# Fitting a nanobody to proteasome 26S subunit, non-ATPase 5

How does a binder cover greasy side chains without stranding the polar groups beside them? This site on proteasome 26S subunit, non-ATPase 5 (from Euarchontoglires, possibly a single domain) mixes both across its helices and loops. Nothing here is measured: the structures are predicted, and each outcome rests on a computed score for the interface.

Target sequence: MRIGYQAKNASTELKIRCLDAVSSLLYLPPEQQTDDLLRMTESWFSSLSQDPLELFRGISSQPFPELHCAALKVFTAIANQPWAQKLMFNSPGFVEYVMDRSVERDKASKDAKYELVKALANSKTIAEIFGNPNYLRLRTYLSEGPYYVKPVSTTAVEGAE

Starting nanobody: QVQLQESGGGLVQTGGSLRLSCKASGRISRFDLMAWSRQAPGKQREFVASIDWSNDRTYYSGSVKGRFTVSRDNAKETVYLQMNDLKPEDSAVYYCAALSASGSLDEEVLSAYWGRGTQVTVSS

Structure prediction before any mutation:
Amino acid sequence: MRIGYQAKNASTELKIRCLDAVSSLLYLPPEQQTDDLLRMTESWFSSLSQDPLELFRGISSQPFPELHCAALKVFTAIANQPWAQKLMFNSPGFVEYVMDRSVERDKASKDAKYELVKALANSKTIAEIFGNPNYLRLRTYLSEGPYYVKPVSTTAVEGAE
Amino acid sequence: QVQLQESGGGLVQTGGSLRLSCKASGRISRFDLMAWSRQAPGKQREFVASIDWSNDRTYYSGSVKGRFTVSRDNAKETVYLQMNDLKPEDSAVYYCAALSASGSLDEEVLSAYWGRGTQVTVSS
Repeated sequence: MRIGYQAKNASTELKIRCLDAVSSLLYLPPEQQTDDLLRMTESWFSSLSQDPLELFRGISSQPFPELHCAALKVFTAIANQPWAQKLMFNSPGFVEYVMDRSVERDKASKDAKYELVKALANSKTIAEIFGNPNYLRLRTYLSEGPYYVKPVSTTAVEGAE
Repeated sequence: QVQLQESGGGLVQTGGSLRLSCKASGRISRFDLMAWSRQAPGKQREFVASIDWSNDRTYYSGSVKGRFTVSRDNAKETVYLQMNDLKPEDSAVYYCAALSASGSLDEEVLSAYWGRGTQVTVSS
């Protein structure tokens, strides 16, 4: 069985399947991360557009949770690769996008974001590339879990005892 | 519409060889890359080998480098994976994938194609 699509009229489902293919092709488990394969995945990612991080962020902003999740899966596939971490760190606003829990509103999207955070936080190179403050933000995100809601302070009134 | 047809899987003894084929039912020269991946039961899908269509550069995972060779035959519109010196840990379902980009993903012209997979079983 083969999966072939006519691209013009099945765009959302086709985009999801394309994103899944991209994720599968870019993913390297840590034991496969030779210099040669890291150069390969970097080259492929760079060829997808002039700014592939913003391409996938743009796709994720469309009003379909499945598309959002598929775009996060692309980021997760490359999250433990040092070249991708450098690209993410140097892309304006990207780290804040990763840390921002309010972007995801449904369970599947929260789960997908958590997998991205976990992949980043567990990388051996993330503290060096993102810096220690951002590494600690990732670790805090992990410890709080995918569904954490920041409590509203009930002690905001001055002098409450 | 483009279809990918995989063949050549089967049962083989340790140390044996198999050649997998992935035939496209369209012009294969429209693809930017073609790749082989595999998935063993209970494991994540992993990269095996790829060929970049624009420059014929090939890439291999460390576990198969030196034993597997990816190639193409434009006349037959086919990509091959020659697998030599097979080991039990090579047992998996092997998938062929192709990615064709004639624009950006947000322009709805990107196509991804998958084979359904072919089983390779290496016995001791």

Numbering is sequential along each chain, not by an antibody scheme. Mutations are always in the binder, and each variant is compared with the parent sequence, the best design so far.

## CDR2 and CDR3 against the helices

Problem: What does Tyr59Pro + Leu110Tyr do in CDR2 and CDR3?

Solution: Predicted affinity falls sharply. In the parent, Tyr59 rests on target Met40 and Leu110 on target Cys18; the variant has no reliable pose. Proline removes an aromatic surface and tyrosine adds bulk, so either may be responsible.

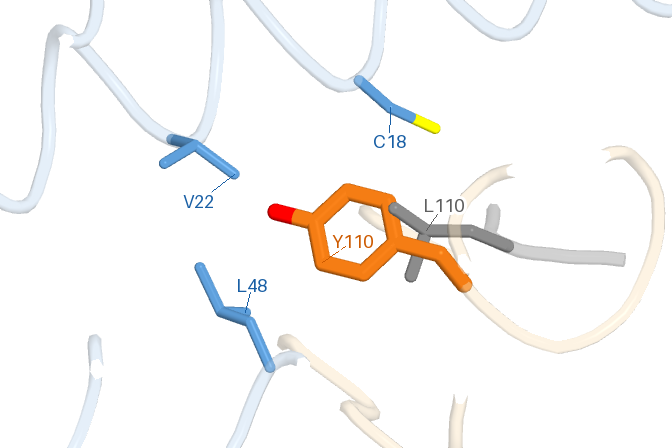
Leu110Tyr near target Cys18, Val22 and Leu48, with the old side chain gray, the new orange and the target blue. Throughout, dashed lines are the polar contacts of just the one model drawn; the text counts only contacts that most of the models share.

Problem: How does Ser50Thr + Tyr59Phe fare within CDR2?

Solution: It is inferior by the score. Ser50 lies against target Trp44 and Tyr59 against Met40. Adding one methyl and removing one hydroxyl leaves the placement uncertain, suggesting an exacting fit.

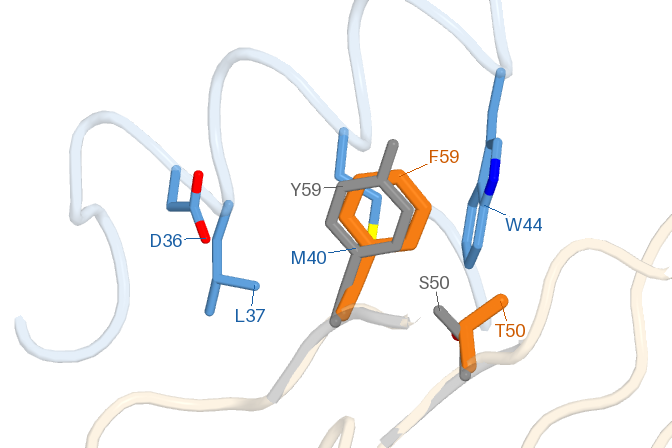
Ser50Thr + Tyr59Phe, laid onto the parent's pose, near target Leu37, Met40 and Trp44.

Problem: What follows from Asp106Ser + Ala112Phe in CDR3?

Solution: The pair is predicted to be severely damaging. Asp106 grazes target Leu55, while Ala112 sits on target Cys18. The variant finds no dependable pose, perhaps because a ring cannot fit where a methyl does.

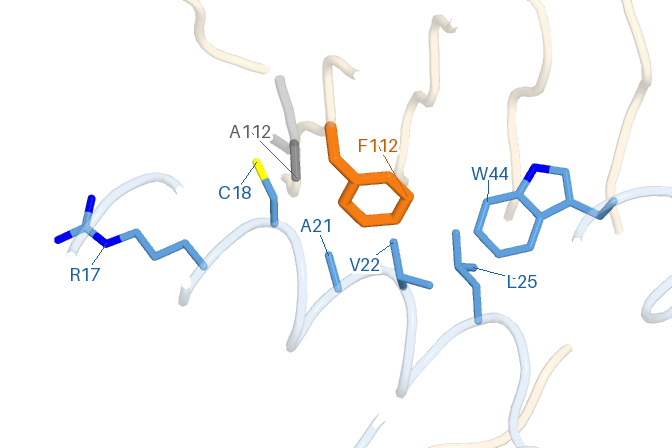
Ala112Phe near target Cys18, Ala21 and Val22.

Problem: What about Ser50Tyr + Leu99Asp + Ser111Gly, spanning both loops?

Solution: It is far inferior by the score, with no trustworthy pose. Tyrosine may crowd target Trp44, and aspartate brings charge where Leu99 brushes the nonpolar target Val22 and Leu48. Glycine may also loosen the loop near target Cys18.

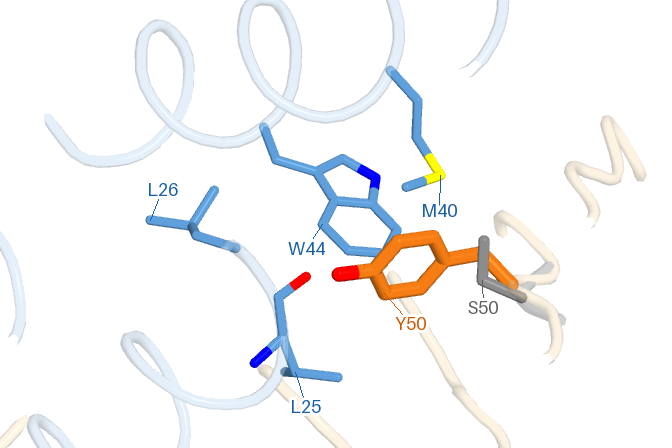
Ser50Tyr, laid onto the parent's pose, near target Leu25, Met40 and Trp44.

Problem: What does Leu110Ile + Ser111Thr do to CDR3?

Solution: Predicted affinity rises, and this becomes the parent sequence. The pose shifts: position 110 moves from target Cys18 onto Leu48, Leu55 and Phe56, while 111 trades a glancing touch on target Cys18 for packing on Gly4. Branching near the backbone may help seat the loop against this hydrophobic cluster.

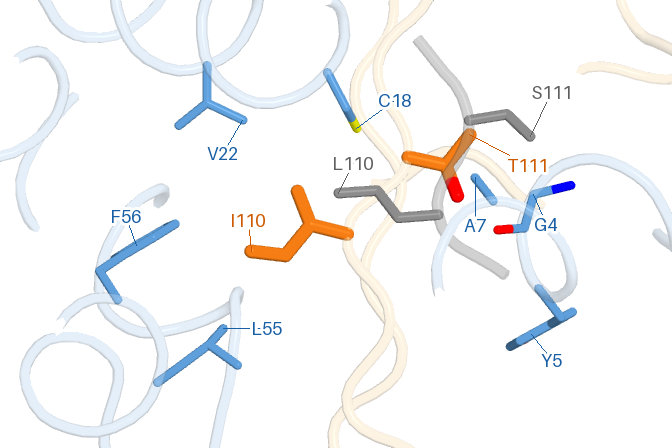
Leu110Ile + Ser111Thr near target Gly4, Cys18, Leu55 and Phe56.

## The target's N-terminus and helical face

Problem: How does Arg27Thr + Phe31Tyr affect CDR1?

Solution: It is predicted to be neutral, so the parent stays. Arg27 skims target Met1 and Phe31 leans on it, whereas neither replacement holds a contact. That end of the target appears to contribute little.

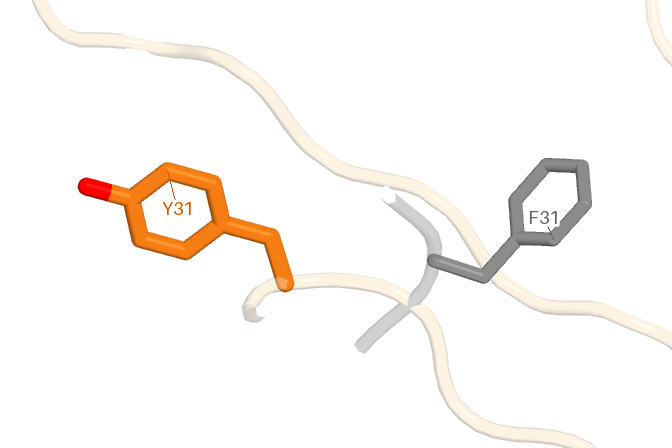
Phe31Tyr, with the old binder laid onto the new pose and no target residue close enough to draw.

Problem: What happens with Ser50Arg + Ser102Glu in CDR2 and CDR3?

Solution: The pair is predicted to be strongly deleterious, leaving no convincing pose. Ser102 has no lasting contact, but Ser50 abuts target Trp44. Threonine, tyrosine and arginine at 50 all appear in inferior variants, hinting at limited room, though none comes alone.

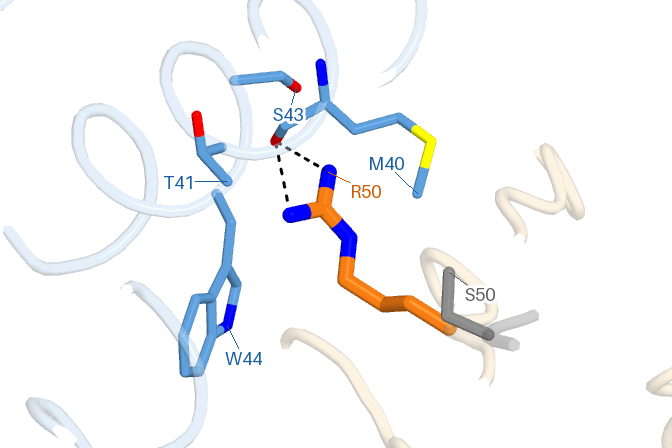
Ser50Arg near target Met40, Ser43 and Trp44.

Problem: And Tyr59Asn + Ala101Thr, in the same loops?

Solution: Predicted affinity falls steeply. Tyr59 covers target Leu37 and Met40, and Ala101 meets target Leu48; the variant cannot be placed reliably. Both mutations plausibly make a poorer match for these greasy partners.

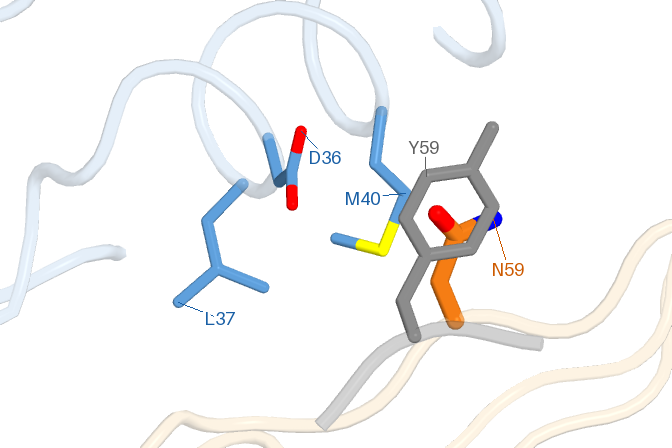
Tyr59Asn near target Asp36, Leu37 and Met40.

## CDR3 and CDR1 around target Trp44 and Leu48

Problem: What does Gly103Val + Ile110Thr + Thr111Ser do within CDR3?

Solution: It is inferior by the score. The pose shifts, with 110 leaving target Leu48, Leu55 and Phe56 and 111 leaving Gly4; both now merely graze Cys18. Val103 gains only a faint touch on target Leu48. Threonine keeps isoleucine's branching, so hydrophobic surface probably matters at 110.

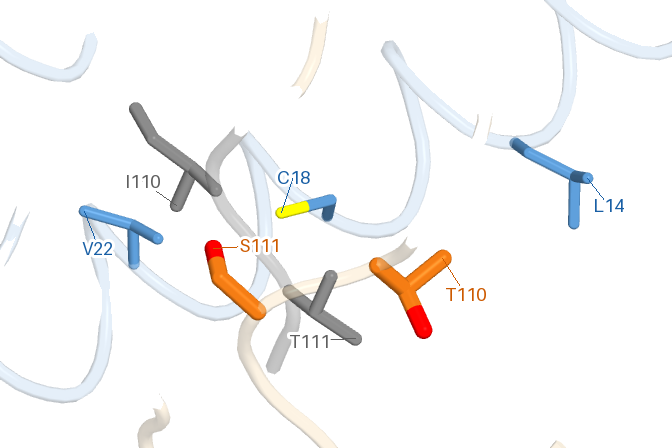
Ile110Thr + Thr111Ser near target Leu14, Cys18 and Val22, with the old binder laid onto the new pose.

Problem: How does Leu33Phe + Glu108Thr fare in CDR1 and CDR3?

Solution: It is predicted to be advantageous and is carried forward. Phe33 keeps leucine's contact with target Trp44 and also reaches Leu25, while Thr108 meets target Ser49 as glutamate does. The broader nonpolar contact may help, but so may shedding a charge.

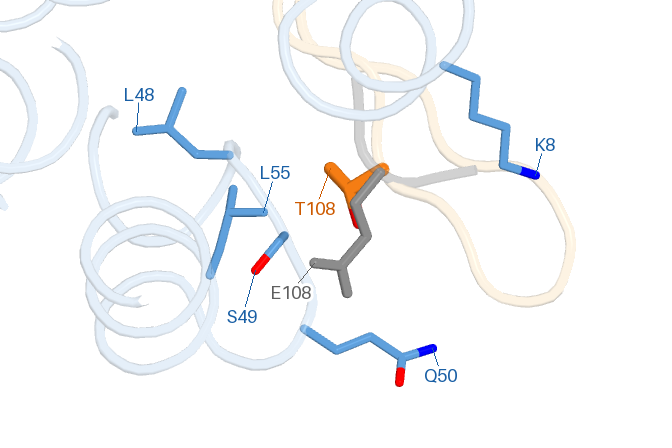
Glu108Thr near target Lys8, Leu48 and Ser49.

Problem: What comes of Leu99Trp + Glu107Gln + Thr108His in CDR3?

Solution: Predicted affinity falls. Trp99 adds target Trp44 to leucine's partners, Leu25 and Leu48, and binder Gln44 gains target Tyr27. However, 107 loses target Lys8, 108 loses Ser49, and Phe33 loses Leu25. The large indole may displace its neighbours.

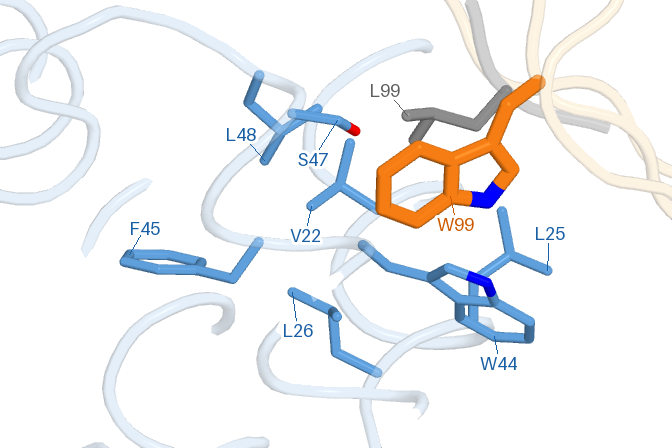
Leu99Trp near target Leu25, Trp44 and Leu48.

Problem: What is the effect of Phe33Tyr + Ala35Val in CDR1?

Solution: It is predicted to be highly damaging. Both parent residues press on target Trp44, Phe33 also on Leu25, and the variant has no credible pose. A buried hydroxyl or valine's extra bulk could spoil this snug fit.

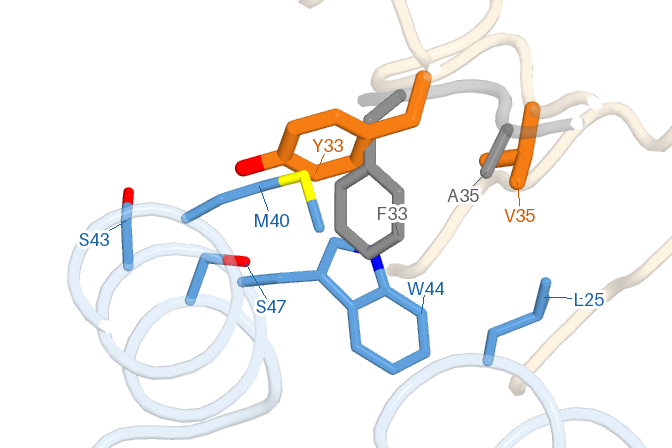
Phe33Tyr + Ala35Val near target Leu25, Met40 and Trp44.

## The target loops and the rim

Problem: What does Asp32Thr + Val109Gln do in CDR1 and CDR3?

Solution: It is predicted to be tolerated, with no gain, and the parent stands. Position 32 still brushes target Ser47, and 109 still lies on target Arg2. Binder Arg57 gains a salt bridge to target Asp36, which Tyr59 also reaches; the contacts do not explain why this brings no benefit.

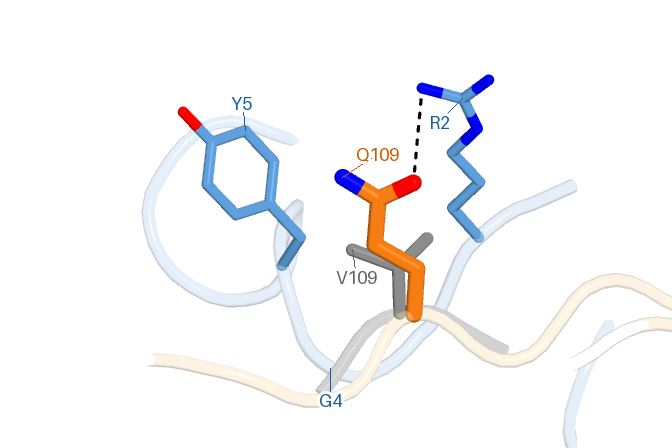
Val109Gln near target Arg2, Gly4 and Tyr5.

Problem: How about Asp32Leu + Ala101Val + Thr108Asn, in those loops?

Solution: It is superior by the score and becomes the parent. Leu32 settles fully onto target Ser47, Val101 retains target Leu48, and Asn108 keeps Ser49 while hydrogen bonding to the Leu48 backbone. Elsewhere, binder Asp52 hydrogen bonds to target Trp44 and Tyr59 reaches target Asp36, although Leu99 loses target Leu48. Closer packing and new hydrogen bonds may share the credit.

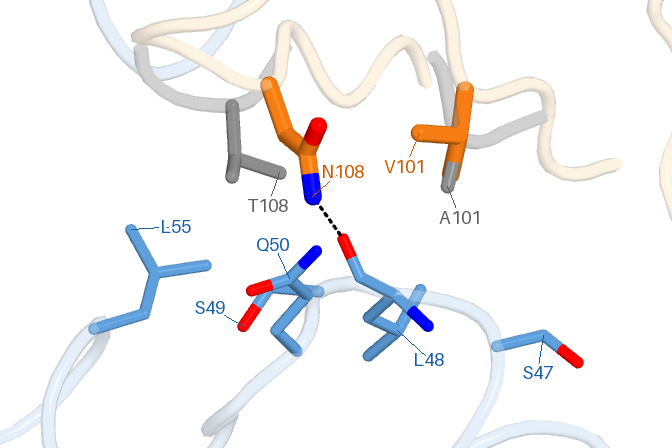
Ala101Val + Thr108Asn near target Ser47, Leu48 and Ser49.

Problem: What does Gly103Arg + Thr111Ser do to CDR3?

Solution: Predicted affinity holds about level, and the parent is kept. Unlike glycine, Arg103 grazes target Gln50. Thr111 lies on target Gly4 and Tyr5 and hydrogen bonds to the Tyr5 backbone, whereas serine only brushes Tyr5. Unless arginine compensates, these contacts seem dispensable, pointing to Ile110 as the weightier of the two neighbours.

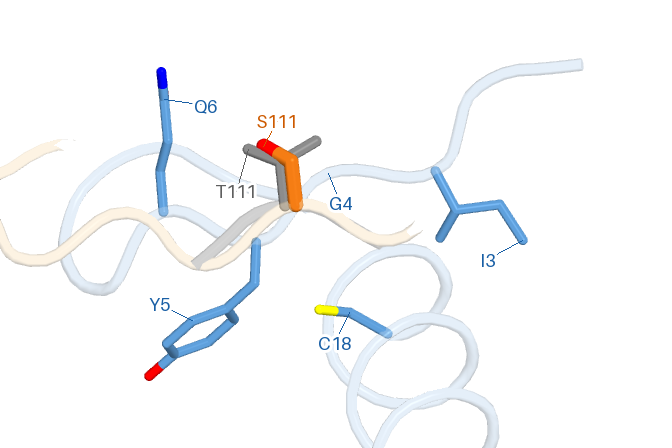
Thr111Ser near target Gly4, Tyr5 and Gln6.

## The whole interface

The best design carries Asp32Leu + Leu33Phe + Ala101Val + Glu108Asn + Leu110Ile + Ser111Thr. It is far superior to the start by the score, and its interface is predicted with confidence.

Final nanobody: QVQLQESGGGLVQTGGSLRLSCKASGRISRFLFMAWSRQAPGKQREFVASIDWSNDRTYYSGSVKGRFTVSRDNAKETVYLQMNDLKPEDSAVYYCAALSVSGSLDENVITAYWGRGTQVTVSS

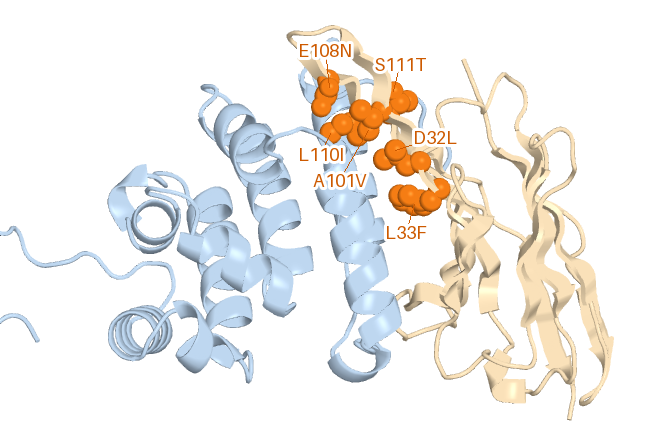
The final complex, target pale blue and binder pale orange, with side chains that differ from the start as orange spheres.

What does this target want? Every variant combines mutations, so individual preferences remain inferences. The predictions favor well-fitted nonpolar side chains at the core: Ile110 on target Cys18, Leu48 and Phe56; Phe33 on target Leu25 and Trp44; Leu99 on target Val22 and Leu25; and Val101 on target Leu48. Binder Tyr59 and Phe47 cover target Leu37 and Met40, while Leu32 rests on target Ser47.

Around that core, they favor polar groups with partners: Asn108 to the target Leu48 backbone, Asp52 to target Trp44, and Lys65 to target Asp36. The backbones of Ile110 and Ala112 pair with those of target Ala7 and Tyr5.

The predictions disfavor enlarging binder Ser50, Ala35 or Ala112, replacing Tyr59, putting tryptophan at 99, and adding polar groups at 33, 99, 101 or 110. Binder positions 27, 31 and 109 appear more forgiving.